Client: A loop asparagine on the target has a cluster of binder side chains gathered around it. The target is an N-acetyltransferase domain-containing protein from Bacteroidales, possibly just one domain of it.

Target: MSDSSLIVCKYLPDSNEEIVRQVELTYNDAFPLVERRDFVDVVYLLRTDKKFNLELIMHSNRYVGFITWWDFDSFVYIEHFAIDEKHRNGGYGGKALSLFLQNLKRMVVLEVEPPLDRIKISRISFYKRNGFHYHTFPYKQPPYRPEDPMLPMAFMTFGYDDSIDLETIKQTIYKHVYRWS

Starting minibinder: RIKRTLPLEVTSNGFTYDLRVTENDDGTFTALVTVESDDGSYRKSYRYHEPTFEAALSRGLNAIKELIAAR

Predicted starting complex, target first:
Amino acid sequence: MSDSSLIVCKYLPDSNEEIVRQVELTYNDAFPLVERRDFVDVVYLLRTDKKFNLELIMHSNRYVGFITWWDFDSFVYIEHFAIDEKHRNGGYGGKALSLFLQNLKRMVVLEVEPPLDRIKISRISFYKRNGFHYHTFPYKQPPYRPEDPMLPMAFMTFGYDDSIDLETIKQTIYKHVYRWS
Amino acid sequence: RIKRTLPLEVTSNGFTYDLRVTENDDGTFTALVTVESDDGSYRKSYRYHEPTFEAALSRGLNAIKELIAAR
Repeated sequence: MSDSSLIVCKYLPDSNEEIVRQVELTYNDAFPLVERRDFVDVVYLLRTDKKFNLELIMHSNRYVGFITWWDFDSFVYIEHFAIDEKHRNGGYGGKALSLFLQNLKRMVVLEVEPPLDRIKISRISFYKRNGFHYHTFPYKQPPYRPEDPMLPMAFMTFGYDDSIDLETIKQTIYKHVYRWS
Repeated sequence: RIKRTLPLEVTSNGFTYDLRVTENDDGTFTALVTVESDDGSYRKSYRYHEPTFEAALSRGLNAIKELIAAR
């Protein structure tokens, strides 16, 4: 039985909304600079790019986390997903991800760091428990900033079928998310 | 002064639920919930007036949860 106090809501852009400030705090805390764009650029994308979306995770009508994602028609790409530090260990991550997947009913792609330490193995295990498959497909994340290096990463997919290959998925993400040639 | 507003969207089972919470000129808040089927054959709106942002947000989100559950 699902937790009826938990809901995922797509945010529609508005420059005057205080809840976006809470998302900014979670975003800056959860991701190192080399793994994220500046938050002003997140807000710019929300206003200007119809493929880019922000999902709010609400528990008992209070903000607890967010998902940013791209709608590429053939698949969805989750770029950033975090539960705010104040709300971690309440099981909200798995529940929110399950609701997000149920609402979309689409093939979903995300990136994880390769399993080189216990924390990274734990992240992969989390997504595997939520129906994602880990791919050994060679992949590096392009930098958000020209001075930063390419980062070793791996794809994980939910609902993957053979109608689209991982190289096509990679080129779509490179082109639209990272603007990488 | 800057008025608070929050536009949100939830999709479920072929329906889209739009919630907009807006601050009124008198400092109260209105939650507007609009449900629309993906094929455009069904559309309905519900309006709630509350003294605080948090109350309007809660009322709108609860309305969406109840509408989804009634499906």

How do they meet?

Consultant: That asparagine is the target's Asn61, which faces the binder's helix. Meanwhile, the binder's first strand pairs with the target's backbone at Lys10 and Leu12. All structures and binding effects here are computed estimates that await experimental testing.

Client: In what direction, if any, would Asn62His move binding?

Consultant: Downward, by prediction. Asn62, on the binder's helix, hydrogen-bonds to the target's Asn61. A histidine ring may be too bulky to replace that small amide, but the mutant has no reliable pose to check this against.

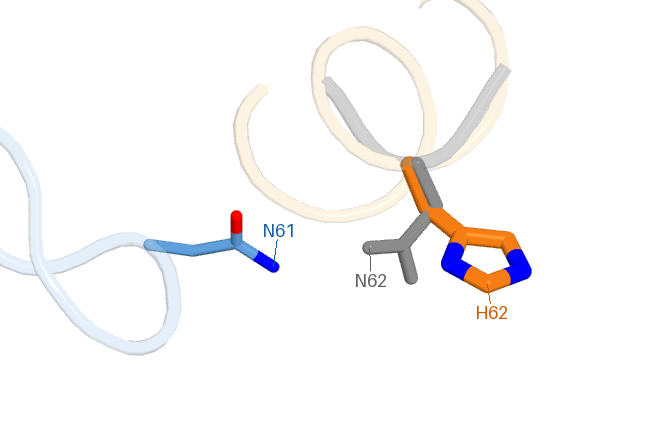
Asn62His overlaid on the earlier pose near target Asn61, with the old side chain gray, the new one orange and target residues blue. Only one of the repeated predictions is pictured each time, with dashes for its possible hydrogen bonds; the discussion ignores those that don't recur across predictions.

Client: What verdict would you give Lys3Gln?

Consultant: Unfavourable; predicted binding goes down. Lys3, in the binder's opening loop, has no lasting contact with the target, and the glutamine mutant cannot be placed with confidence. A positive charge disappears, but the contacts offer no explanation.

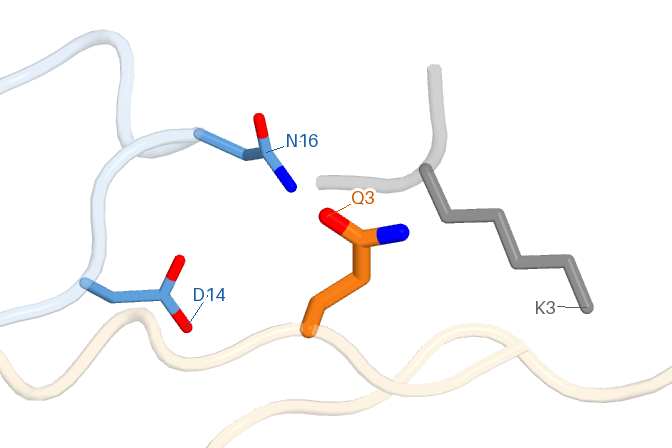
Lys3Gln overlaid on the earlier pose near target Asp14 and Asn16.

Client: What does Leu6Val do to affinity?

Consultant: Reduces it, in the predictions. Leu6, on the binder's first strand, rests against the target's Tyr11. Valine is shorter and branches closer to the backbone, so it may fit that ring poorly, though its pose is uncertain.

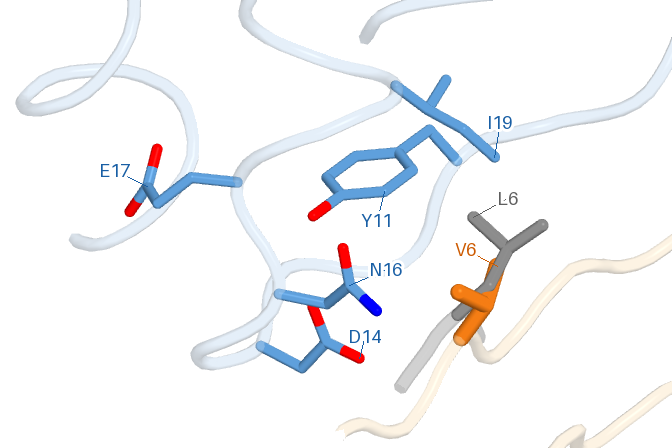
Leu6Val among target Tyr11, Asn16, Glu17 and Ile19.

Client: Suppose someone swapped in Thr5Ala and Glu9Asp. Would that be an upgrade?

Consultant: No, a predicted downgrade. On the binder's first strand, Thr5 leans on the target's Asp14, while Glu9 forms a salt bridge with Lys10 and lies against Leu12. Shorter side chains could fall short of those partners, but no dependable pose emerges, and either mutation could be responsible. The starting design remains the incumbent, our best so far.

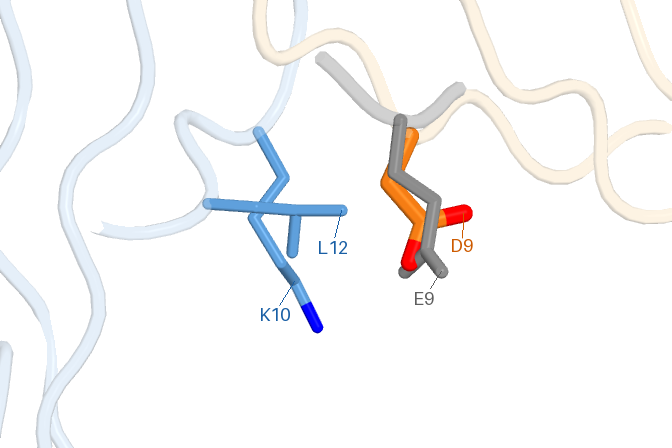
Glu9Asp overlaid on the earlier pose beside target Lys10 and Leu12.

Client: Does Asp18Tyr weaken or strengthen the association?

Consultant: It strengthens it greatly in the predictions, and this mutant becomes the incumbent. Asp18, on the binder's second strand, only grazes the target's Leu12, and the tyrosine makes no stable contact. The changes lie elsewhere: binder Lys3 gains a backbone hydrogen bond to target Asn16, Arg4 gains packing and a salt bridge with Glu17, and Thr5 leaves Asp14. I infer an indirect effect, perhaps from removing a negative charge near an acidic loop or steadying the binder's sheet.

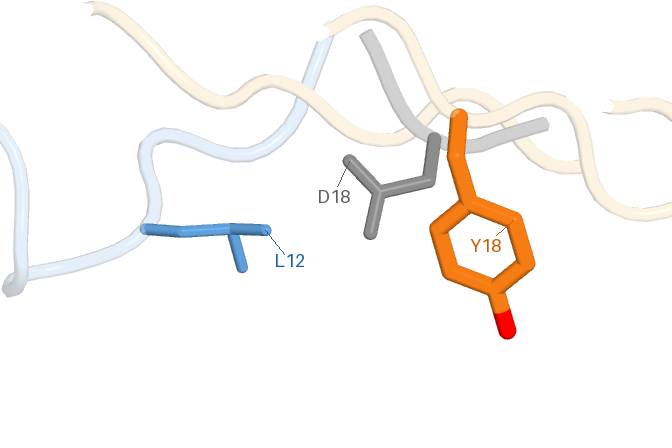
Asp18Tyr near target Leu12.

Client: Categorise Lys65Arg: affinity-enhancing, affinity-reducing or affinity-neutral.

Consultant: Affinity-reducing, as modelled. Lys65, on the binder's helix, lies against the target's Ile7 and hydrogen-bonds to Asn61. Arginine keeps the charge and that bond but packs against Ser5 instead. Losing the hydrophobic contact between lysine's carbon chain and Ile7 is a plausible cost.

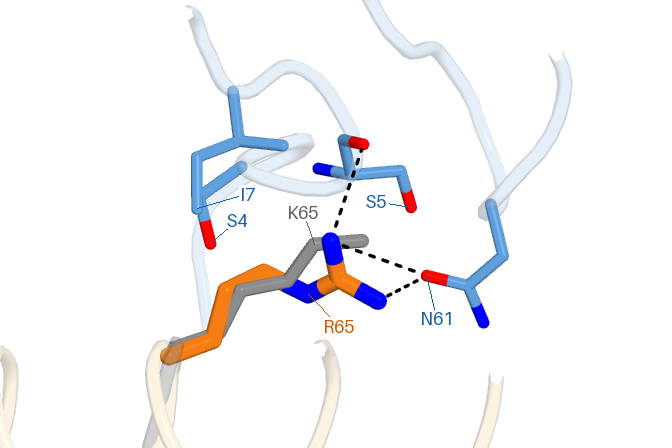
Lys65Arg with target Ser5, Ile7 and Asn61.

Client: Which way would Ile2Met with Leu57Phe move binding?

Consultant: Sharply downward, by prediction. On the binder's helix, Leu57 just brushes the target's Met58 and Asn61, whereas phenylalanine settles against Met58. In the opening loop, however, methionine nearly gives up Ile2's contact with target Asn16, and binder Lys3 and Thr5 lose their backbone hydrogen bonds to Asn16. That loss probably outweighs the added packing, whichever mutation causes it.

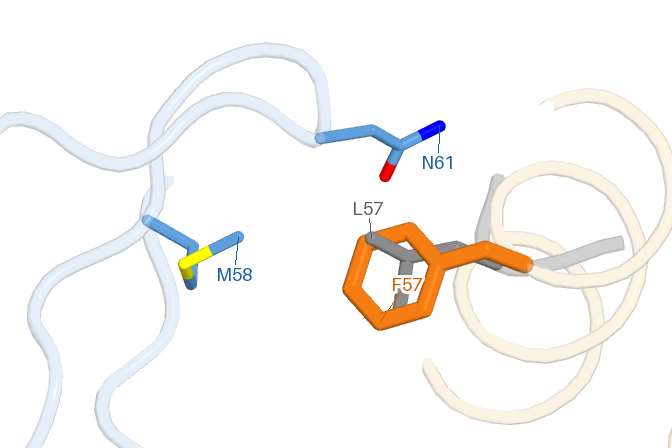
Leu57Phe beside target Met58 and Asn61.

Client: What is your verdict on Thr11Lys with Pro51Arg?

Consultant: Favourable; predicted binding goes up, and both enter the incumbent. Binder position 11, on the first strand, keeps its backbone hydrogen bond to the target's Asn103. Loop position 51 has no persistent target contact before or after. Binder Glu9 does gain packing against target Lys10. Added positive charge might suit the acidic residues around the site, but neither mutation can take the credit alone.

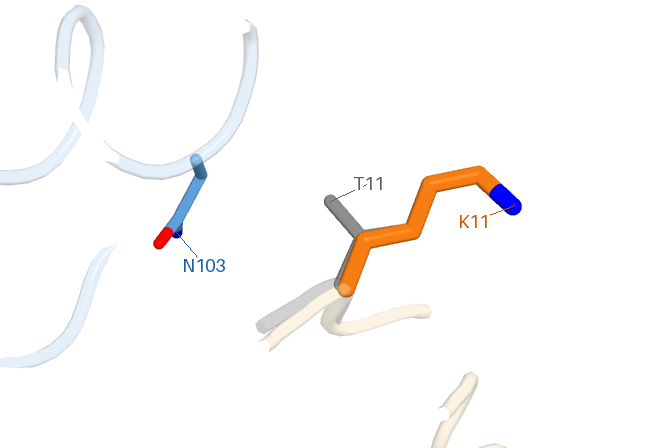
Thr11Lys beside target Asn103.

Client: What does Pro7Ala do to affinity?

Consultant: Raises it substantially, according to the predictions, so the incumbent takes it on. Pro7, on the binder's first strand, pairs with the backbone of target Leu12 and packs against Leu12 and Ser15. Alanine keeps both Leu12 interactions and trades the Ser15 packing for a backbone hydrogen bond. Proline lacks an amide hydrogen and restricts the backbone, so alanine probably lets this strand bond more fully.

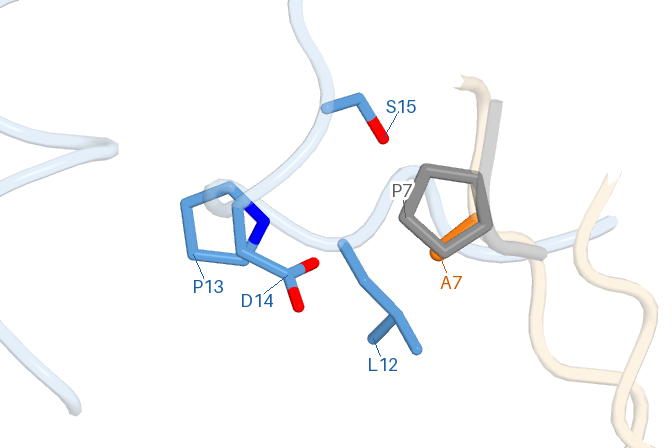
Pro7Ala alongside target Leu12, Pro13, Asp14 and Ser15.

Client: Would swapping in Arg4Met and Ala69Met be an upgrade?

Consultant: No, more of a wash in predicted binding, so the incumbent stays. In the binder's opening loop, methionine replaces Arg4's salt bridge to target Glu17 with packing on the same residue. On the helix, Ala69 has no steady partner, and Met69 scarcely reaches the target's Met1. The salt bridge looks replaceable, at least in this pairing.

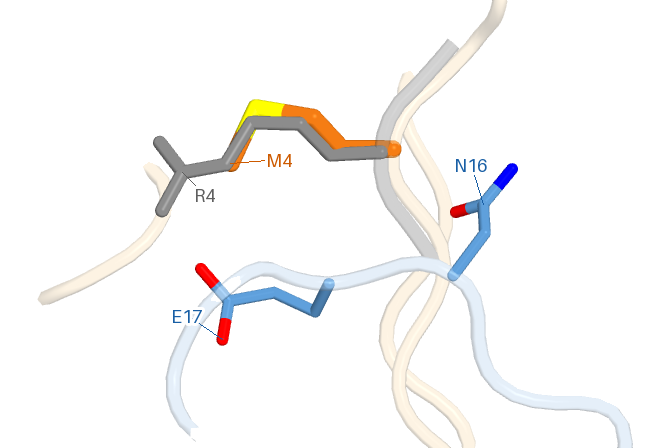
Arg4Met near target Asn16 and Glu17.

Client: Does Leu6Glu with Arg20Ser strengthen or weaken the association?

Consultant: It weakens it severely, as computed. Binder Leu6 packs against the target's Tyr11 and Glu17 in the incumbent, but glutamate leaves both for Ile19. On the binder's second strand, serine loses Arg20's salt bridge to target Asp14. Binder Arg4 and Phe53 also lose their hold on Glu17. Both mutations make the binder more negative beside an acidic loop, which may explain the size of the drop.

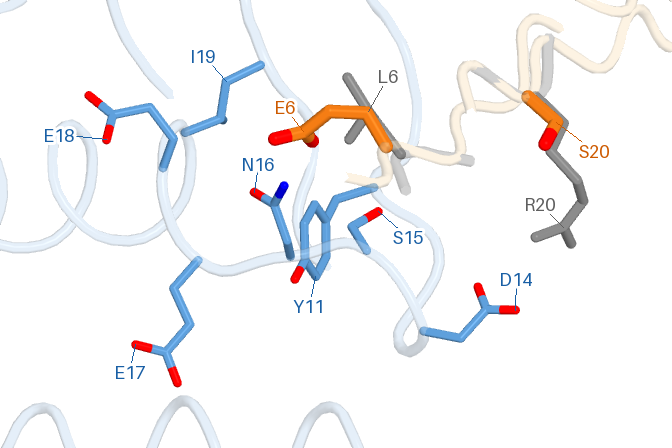
Leu6Glu and Arg20Ser with target Tyr11, Asp14, Glu17 and Ile19.

Client: How would you categorise Asn13His?

Consultant: Affinity-neutral, by prediction, and it is not kept. Position 13 sits in a binder loop, where neither side chain engages the target consistently, so there seems little to gain or lose.

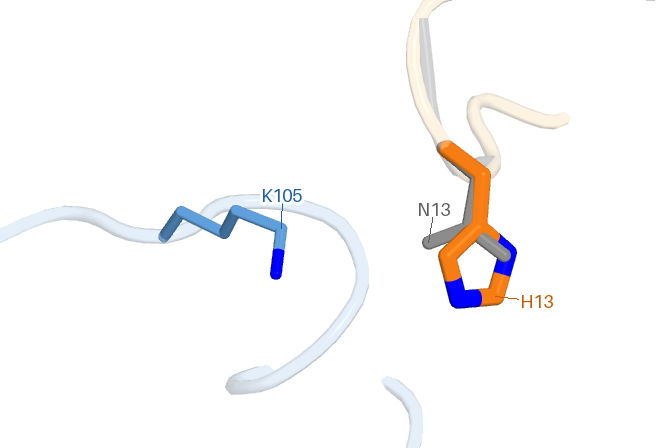
Asn13His near target Lys105.

Client: In what direction would Thr5Ile with Asn62Asp move binding?

Consultant: No direction; predicted binding stays put, as does the incumbent. Isoleucine, branched like threonine, keeps the first strand's backbone bonds to target Asn16 and adds one to Glu17. On the helix, aspartate preserves the hydrogen bond to target Asn61, and binder Ser58 gains a backbone bond there. The extra bonds bring no evident benefit. Aspartate is close to asparagine in size, which may be why it seems tolerated where histidine is not.

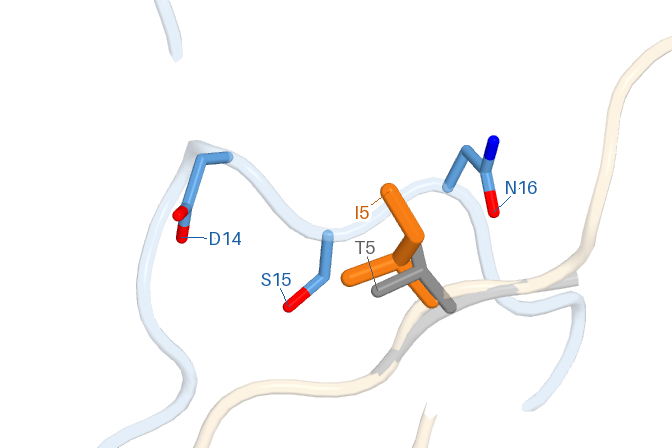
Thr5Ile beside target Asp14, Ser15 and Asn16.

Client: What verdict does Lys11Arg get?

Consultant: Neutral; predicted binding is flat, and lysine stays. Both side chains are long and positive, and the binder strand's backbone hydrogen bond to target Asn103 persists.

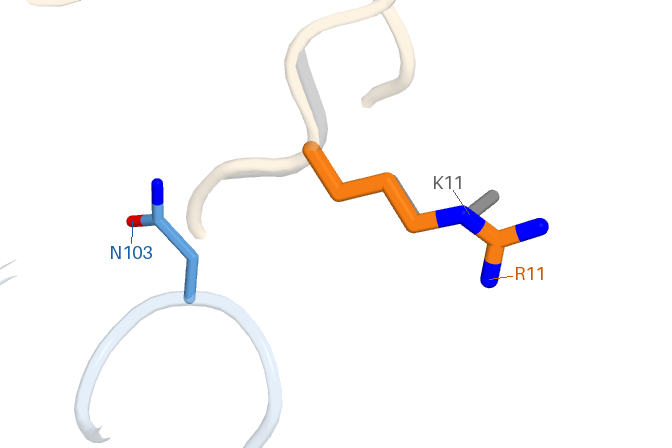
Lys11Arg beside target Asn103.

Client: And what does Lys11Ser do to affinity?

Consultant: Leaves it about the same in the predictions, so the incumbent holds. Small, uncharged serine keeps the same bond to target Asn103. Charge here therefore seems unimportant, which hints that Pro51Arg matters in the earlier pair, though it is never tested alone.

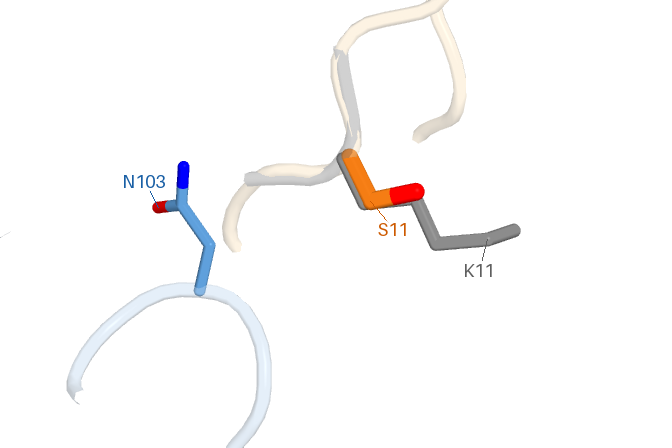
Lys11Ser beside target Asn103.

Client: Suppose someone introduced Lys3Ile and Leu6Phe. Is that an upgrade?

Consultant: No, a large predicted downgrade. In the binder's opening loop, isoleucine loses Lys3's backbone hydrogen bond to target Asn16. Phenylalanine at strand position 6 keeps Tyr11 and reaches Ile19 and Leu56, but leaves Glu17, and binder Arg4's salt bridge to Glu17 breaks. The larger ring may displace the target's loop, although losing Lys3 could matter just as much.

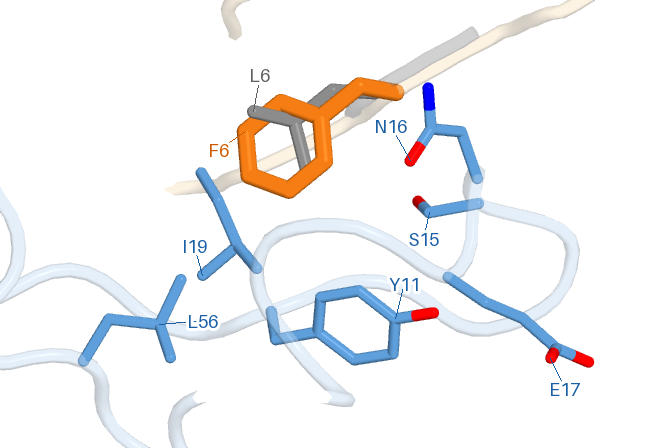
Leu6Phe among target Tyr11, Glu17, Ile19 and Leu56.

Client: Does Leu6Gln with Phe53Ile weaken or strengthen the association?

Consultant: It is predicted to weaken it, so neither is adopted. Polar glutamine leaves the target's Tyr11 and Glu17 for Asn16 and Ile19. On the binder's helix, Phe53 rests against Glu17, whereas the smaller isoleucine only skims Asn16. Binder Thr5 gains hydrogen bonds to target Ser15, but the Lys3 bond to Asn16, the Ala7 bond to Ser15 and the Arg4 salt bridge all go. The loop seems less well held, through either mutation or both.

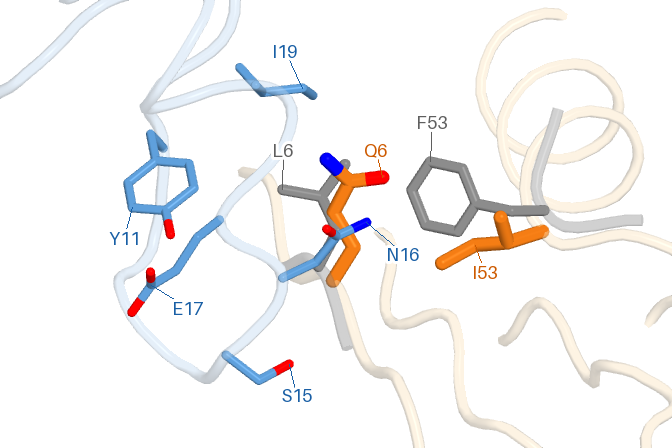
Leu6Gln and Phe53Ile with target Tyr11, Asn16, Glu17 and Ile19.

Client: Which design comes out best overall?

Consultant: The one carrying Pro7Ala, Thr11Lys, Asp18Tyr and Pro51Arg. It is predicted to bind far better than the starting design, and its interface is modelled with confidence.

Final minibinder: RIKRTLALEVKSNGFTYYLRVTENDDGTFTALVTVESDDGSYRKSYRYHERTFEAALSRGLNAIKELIAAR

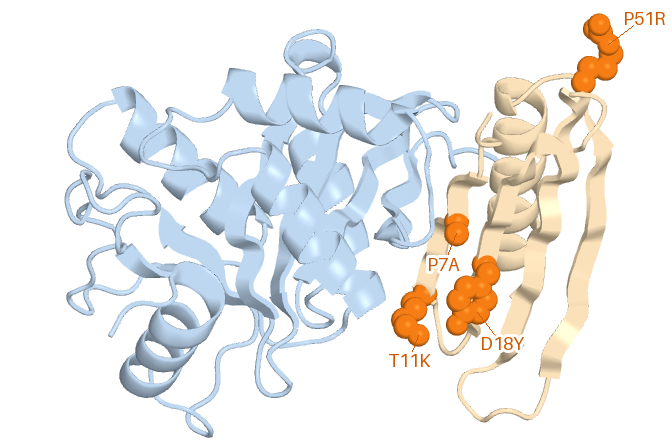
The final complex, with the target pale blue, the binder pale orange and the side chains that differ from the start as orange spheres.

Client: So what does this target want from a binder?

Consultant: The predictions favour a first strand that pairs with the target's backbone, through binder positions 5, 7 and 9 against Asn16, Leu12 and Lys10. Position 7 does better with alanine than proline. Position 6 appears to want leucine's size and hydrophobicity against Tyr11: every mutant with a shorter, larger, polar or charged replacement fares worse, though only valine is tested alone. Binder Leu8 and Val10 add hydrophobic packing on the target's Cys9.

Near the target's acidic loop, the favoured design has Lys3 at Asn16, Arg20 at Asp14, and Phe53 and Arg4 at Glu17, although methionine seems acceptable at position 4. Tyrosine is preferred to aspartate at binder position 18, apparently indirectly, and Arg51 may also help without direct contact. On the helix, the predictions favour a small hydrogen-bonding side chain at position 62 for the target's Asn61, and lysine at 65 to span Asn61 and Ile7. Positions 11 and 13 look permissive.

They disfavour shortening Thr5 and Glu9 together, adding negative charge beside the acidic loop, and gaining hydrophobic packing at the expense of the backbone bonds to Asn16.